User: The target is a response regulatory domain-containing protein from an Omnitrophica bacterium, and the binder is a 94-residue minibinder.
Target sequence: MAIQYPKKILIVDDEEDVLIPLGNILRRANYIVSTTTSGEEAIKLAKANHPDLVILDIVLPGLDGGSVADMLSNDPATAHTPILFLTGILSKEEELQSKKEGGKKSGKHFMMAKPVSAEDLQEMLRKIIP
Starting binder, the first working design: SNNFITKEELFIAVRRKLRRALKNYPERLEEFLDMVDEIEKVSVNDEEKIEELVKKLQEMVEEMPKEVRRDLRRLVRIFARILKRVVKRERAAQ
Everything said here about structure or binding strength is a computed prediction; none of it has been measured. Round one makes two substitutions, R19H in helix 1 and R81Y in helix 4. Pick the right word for the double variant's predicted binding: stronger or weaker?

Model: Weaker, by the predictions, so the working design stays as it is. In it, R19 forms a salt bridge with the target's E94, while R81 forms one with the target's D64 and hydrogen-bonds to the backbone of G62. The variant's placement on the target isn't predicted with confidence, so its new contacts can't be read. Tyrosine can't replace arginine's positive charge, which may matter beside D64, but the two changes came together and neither can be singled out.

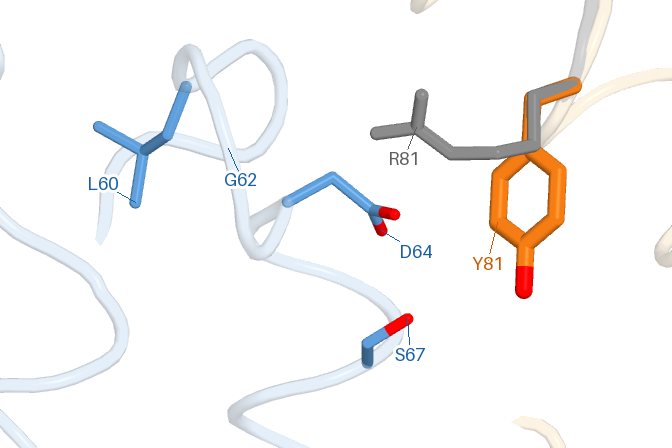
R81Y laid onto the earlier design's pose, near the target's L60, G62, D64 and S67; old side chain gray, new one orange, target residues blue. Here and below, any dashes link polar atoms that lie close in one sampled model; the text follows the consensus of the predictions, so the two can differ.

User: Next is I5V, in the loop before helix 1. Does it reduce how well the binder is predicted to hold the target?

Model: No, the predicted hold becomes firmer, and V5 joins the working design. I5 rests against the target's I58, G66 and F85; V5 keeps I58 and F85 and gives up G66. Valine is slightly smaller and still greasy, so it probably suits this spot with less crowding. Nearby, R16 gains a salt bridge with the target's E15, while E9 loses its hydrogen bonds to S106 and H109.

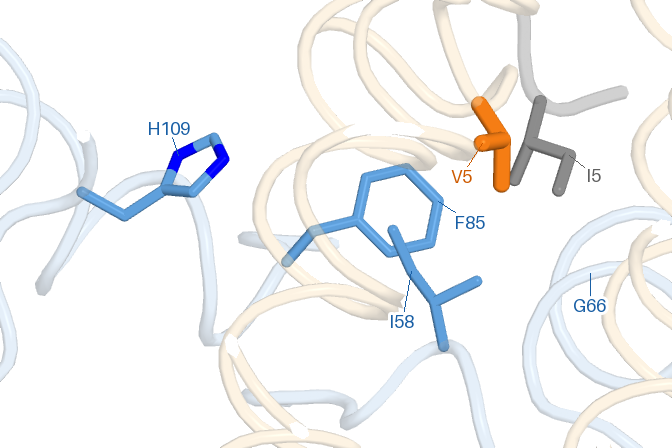
I5V beside the target's I58, G66, F85 and H109.

User: Now K17N, in helix 1. Is the interaction with the target likely to be reinforced?

Model: No, it is likely to be badly undermined, and the substitution is dropped. K17 sits among the target's acids, with salt bridges to D14, E15 and D57, a hydrogen bond to the backbone of V59, and contact along V59's side chain. The model can't place the N17 variant reliably. Asparagine is shorter and uncharged, so the likely cost is the loss of a positive charge in an acidic pocket.

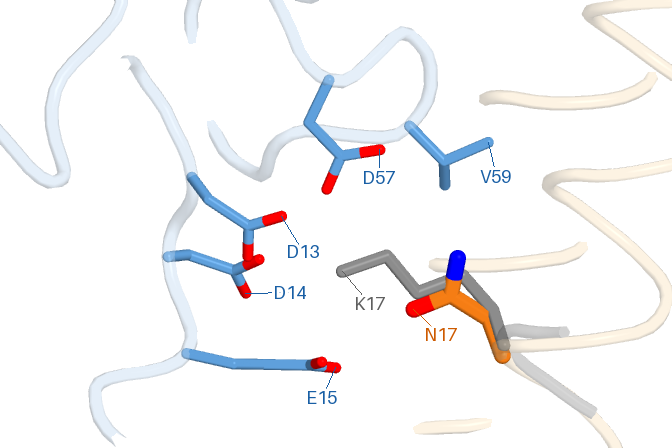
K17N laid onto the earlier design's pose, near the target's D13, D14, E15, D57 and V59.

User: Round four pairs N2H, near the start of the chain, with R85K in helix 4. True or false: together they would boost the predicted affinity for the target?

Model: False; predicted affinity stays about level, and the working design is kept. N2 has no steady contact with the target, whereas H2 lies against F85 and makes a backbone-to-backbone hydrogen bond with the target's I83. R85 has a salt bridge with D64 and a hydrogen bond to S67; K85 keeps only the bond to S67. Gains at one end may offset the loss at the other, though the pair can't be separated.

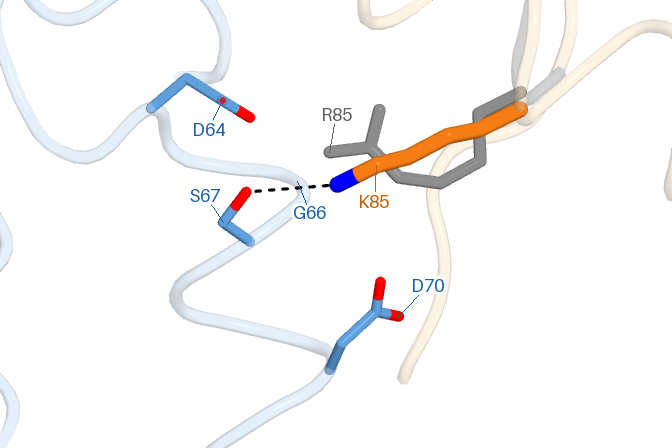
R85K near the target's D64, G66, S67 and D70.

User: Then E9M and R16M, both in helix 1. For binding to the target, is this double variant predicted to be an upgrade or a downgrade?

Model: An upgrade, and a large one on the predictions; both methionines are carried forward. E9 touches the target's F85, and M9 reaches both F85 and I58. R16 has salt bridges with D13, E15 and D57, which M16 exchanges for contact with T87. The whole pose shifts as well, and R20 now touches V18 and hydrogen-bonds to the backbone of T87. Methionine is greasy and flexible, which probably suits I58 and F85, but the credit can't be divided between the two changes.

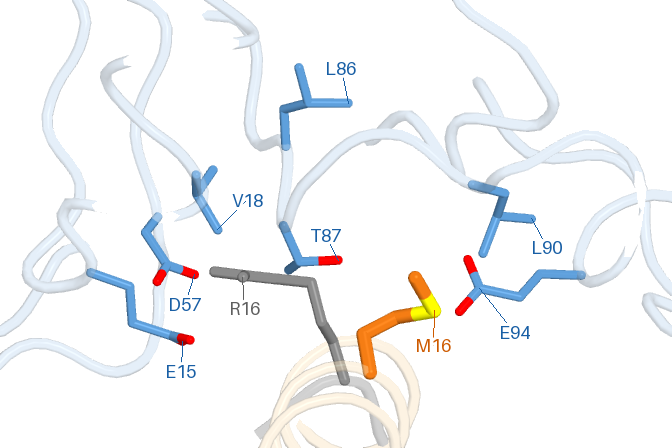
R16M near the target's E15, V18, D57, L86, T87, L90 and E94.

User: With the pose shifted, K17N is tried again. Is its predicted binding stronger or weaker this time?

Model: Much weaker, again by prediction, and K17 stays. In the new pose the lysine has salt bridges with the target's D13, D14, E15 and D57 and lies along V59. As before, the model finds no placement for N17 that it trusts. The inference also holds: a neutral side chain can't answer this cluster of negative charges.

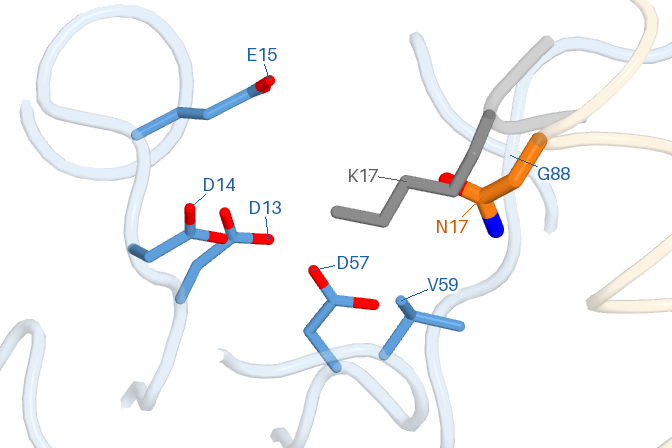
K17N near the target's D13, D14, E15, D57, V59 and G88.

User: What about R20Q, one helical turn further along? Does it reduce the predicted hold on the target?

Model: Yes, the hold is predicted to be reduced, so R20 remains. R20 has a salt bridge with the target's E15, touches V18 and hydrogen-bonds to the backbone of T87. Q20 only grazes E15 and I89, and K17 loses its salt bridge with D13. Glutamine is polar but uncharged, which probably explains much of the loss beside E15.

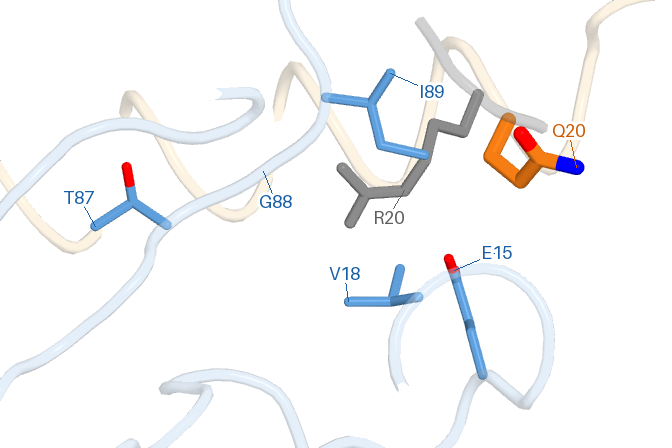
R20Q near the target's E15, V18, T87, G88 and I89.

User: Back to the loop, with V5M. Is the interaction likely to be reinforced?

Model: No, the prediction is that it is strongly undermined, and V5 is kept. M5 keeps V5's contacts with the target's I58 and F85 and adds G66, so contact alone doesn't explain the drop. Methionine is longer than valine, and the pose shifts, with R20 losing V18. A reasonable inference is that this spot has little room for extra length.

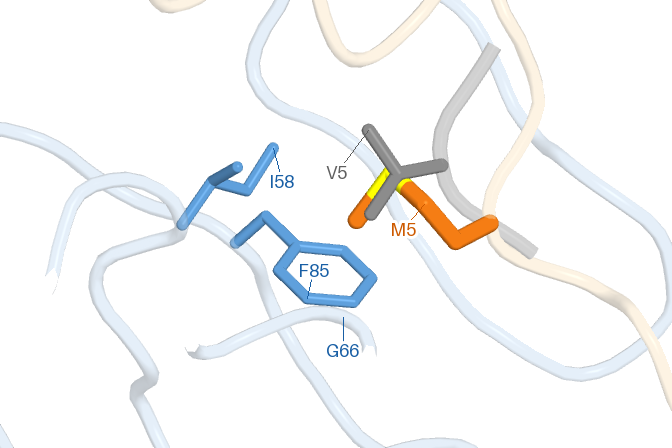
V5M beside the target's I58, G66 and F85.

User: Now R20Q returns, joined by I78M in helix 4. True or false: the pair would boost predicted affinity?

Model: False; predicted affinity falls a long way, and neither is adopted. R20 has the contacts already described, and I78 lies against the target's V59, L60 and P61. The variant's pose is too uncertain to show what Q20 or M78 would touch. R20Q alone was already predicted to be weaker, so it may contribute here, but the effect of I78M can't be isolated.

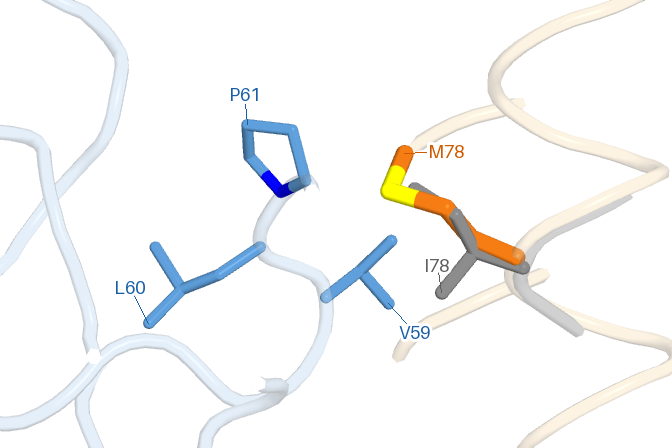
I78M near the target's V59, L60 and P61.

User: L10D is next, in helix 1. Upgrade or downgrade?

Model: A downgrade, predicted to be large, so L10 stays. Both L10 and D10 come only marginally near the target's I58, yet the pose shifts: M9 loses I58, M16 trades T87 for I89, and K17 loses its salt bridge with D13. An acid is a poor match for greasy I58, which may be part of the reason.

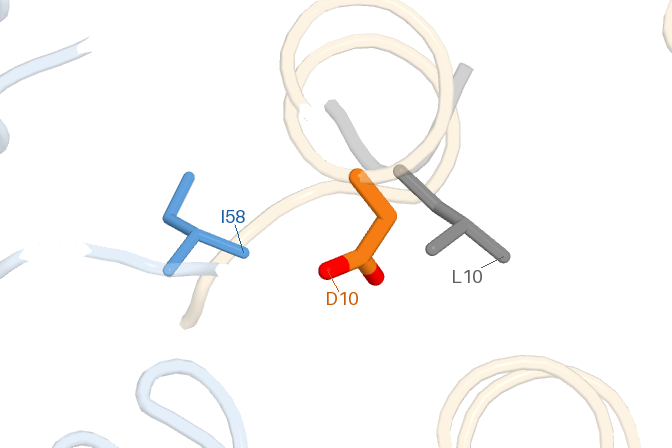
L10D near the target's I58.

User: A13V adds a little bulk in the middle of helix 1. Stronger or weaker predicted binding?

Model: Weaker, according to the model, and A13 is retained. A13 sits against the target's I58, whereas V13 sits against V59. Around it, K17 loses its salt bridges with D13 and D14, and R20 swaps its salt bridge with E15 for one with E94. Valine is larger than alanine, so it probably crowds the helix and disturbs its charged neighbours.

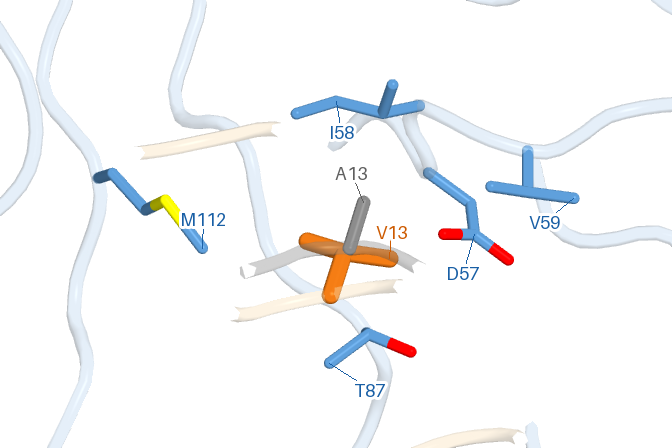
A13V near the target's D57, I58, V59, T87 and M112.

User: R20 again, this time as R20L. Does that reduce the predicted hold?

Model: Yes, the predicted hold is reduced, and the arginine stays. L20 merely brushes E15, giving up the salt bridge there, the contact with V18 and the hydrogen bond to the backbone of T87. M16 does gain contact with the target's G88. Leucine is greasy where glutamine is polar, but both lack arginine's charge, the likeliest common reason for their losses.

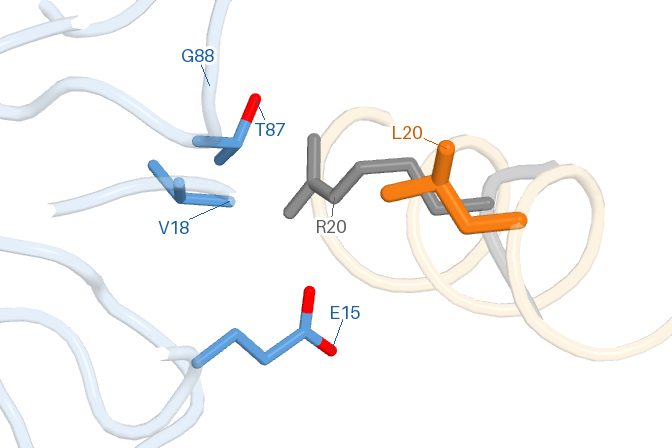
R20L near the target's E15, V18, T87 and G88.

User: Now F4G, in the opening loop. Is the interaction likely to be reinforced?

Model: No, it is likely undermined, so F4 is kept. F4 rests on the target's S73; G4 has only faint contact with S106 and F110. R20 also loses V18, although E8 gains contact with K104. Glycine has no side chain to replace the large aromatic ring, which is probably what costs binding.

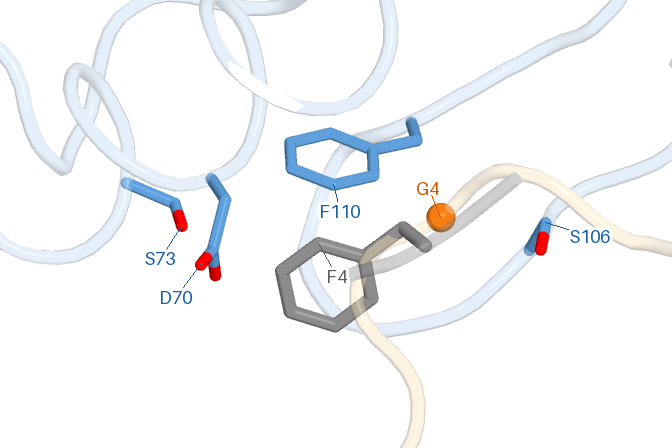
F4G near the target's D70, S73, S106 and F110.

User: E40D lies in helix 2, away from the interface. True or false: it would boost predicted affinity?

Model: True; predicted affinity goes up, and D40 joins the working design. Neither E40 nor D40 has a steady contact with the target, and no other contact is seen to change. Both side chains are acidic, differing only in length. The contacts don't explain this gain.

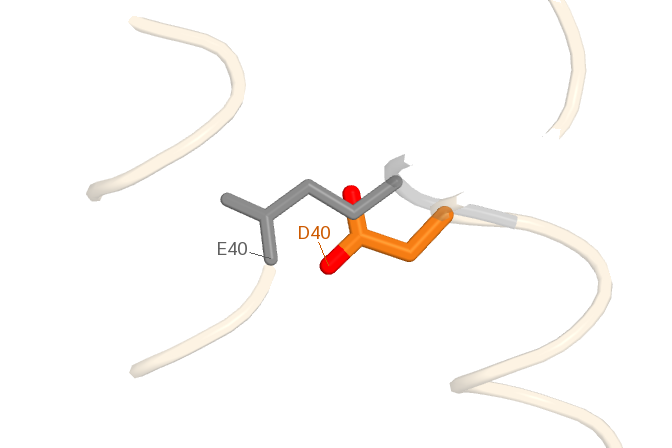
E40D in helix 2, with no target residue close enough to be drawn.

User: With D40 in place, A13V is tried once more. Upgrade or downgrade?

Model: A downgrade, this time predicted to be large, and A13 stays. V13 leaves the target's I58 for V59 and T87. K17 again loses its salt bridge with D13, and R20 loses V18. The added bulk gains greasy contact but, by the same inference as before, seems to disturb the neighbours.

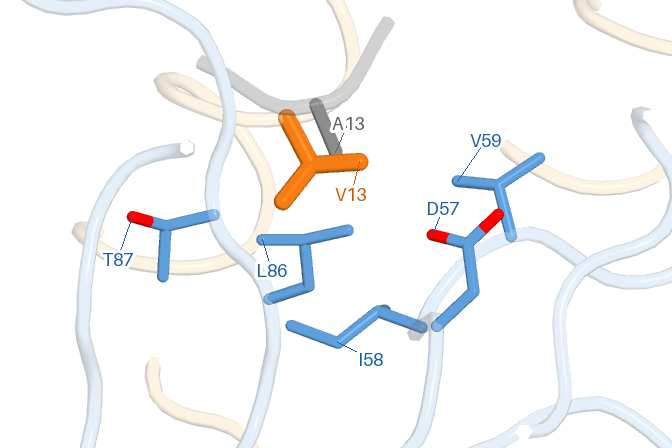
A13V near the target's D57, I58, V59, L86 and T87.

User: Next, F4M and K17M together. Stronger or weaker predicted binding?

Model: Much weaker, the model suggests, and both are rejected. F4 now touches the target's A69, D70, S73, F85, H109 and M111, while K17 has its salt bridges with D13, D14, E15 and D57. The variant has no dependable predicted pose. Methionine can't supply lysine's charge, a likely factor, but the share due to F4M is unknown.

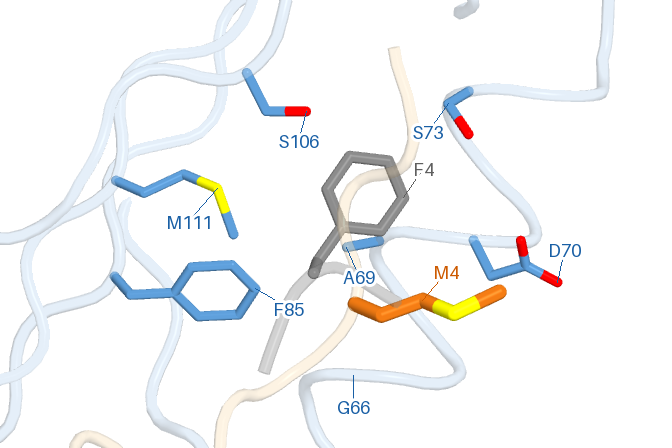
F4M laid onto the earlier design's pose, near the target's G66, A69, D70, S73, F85, S106 and M111.

User: M16L in helix 1 comes with K23E in the loop after it. Do they reduce the predicted hold?

Model: Yes, the hold is predicted to be reduced, and the working design is unchanged. M16 and L16 both touch the target's P115, and position 23 has no steady contact either way. The visible loss is at R20, which no longer touches V18 or hydrogen-bonds to the backbone of T87. Why that happens isn't clear, nor is which substitution is responsible.

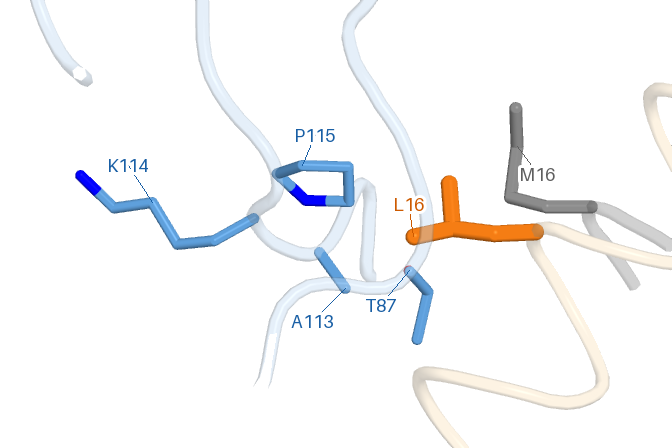
M16L near the target's T87, A113, K114 and P115.

User: I78T, in helix 4, puts a smaller, more polar side chain at position 78. Is the interaction likely to be reinforced?

Model: Yes, likely reinforced, and T78 enters the working design. I78 touches the target's V59, L60 and P61; T78 keeps V59 and L60 but leaves P61. The binder's L75 gains contact with V59. Threonine's smaller size may let the helix settle better, though the contacts give only modest support for that.

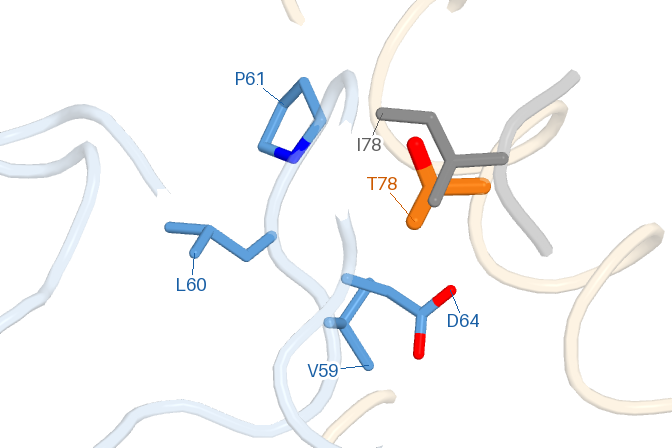
I78T near the target's V59, L60, P61 and D64.

User: Which design is the overall best, and how does it compare with the start?

Model: It is the design from that last round, carrying I5V, E9M, R16M, E40D and I78T, and it is predicted to bind far more strongly than the starting binder.
Final sequence: SNNFVTKEMLFIAVRMKLRRALKNYPERLEEFLDMVDEIDKVSVNDEEKIEELVKKLQEMVEEMPKEVRRDLRRLVRTFARILKRVVKRERAAQ

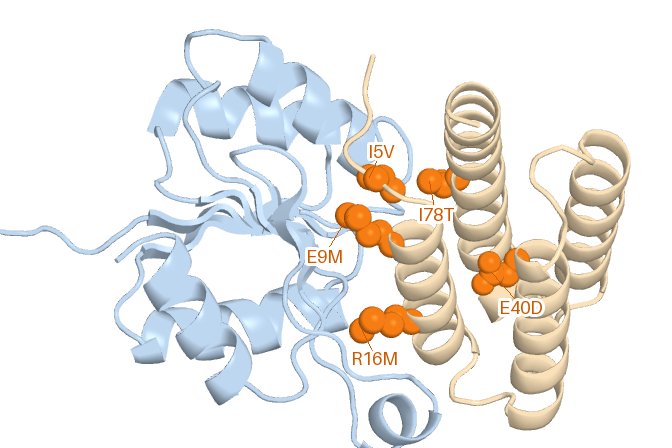
The whole final complex, target pale blue and binder pale orange, with the side chains at positions 5, 9, 16, 40 and 78 as orange spheres.

User: So what does this target want from a binder?

Model: The predictions favor positive charge facing the target's acids. K17 is the clearest case: it meets D13, D14, E15 and D57, and asparagine was heavily penalized there twice. R20 should stay arginine beside E15, since both glutamine and leucine weakened the predicted binding. In helix 4, R81 and R85 both pair with D64, but their importance is less certain because they were changed only alongside other residues.

Between these charges, the target favors greasy side chains of the right size. Position 5 suits compact valine against I58 and F85, better than isoleucine or the longer methionine. Position 4 wants a large aromatic such as phenylalanine; glycine is too little. Position 13 should stay small, as alanine, because valine lost both times. Methionines at 9 and 16 are favored as a pair, and threonine is favored over isoleucine at 78.

What to avoid is neutralizing K17 or R20, adding bulk at 5 or 13, or placing an acid at position 10. The gain from E40D remains unexplained, so it is better treated as a feature of this design than as a general rule.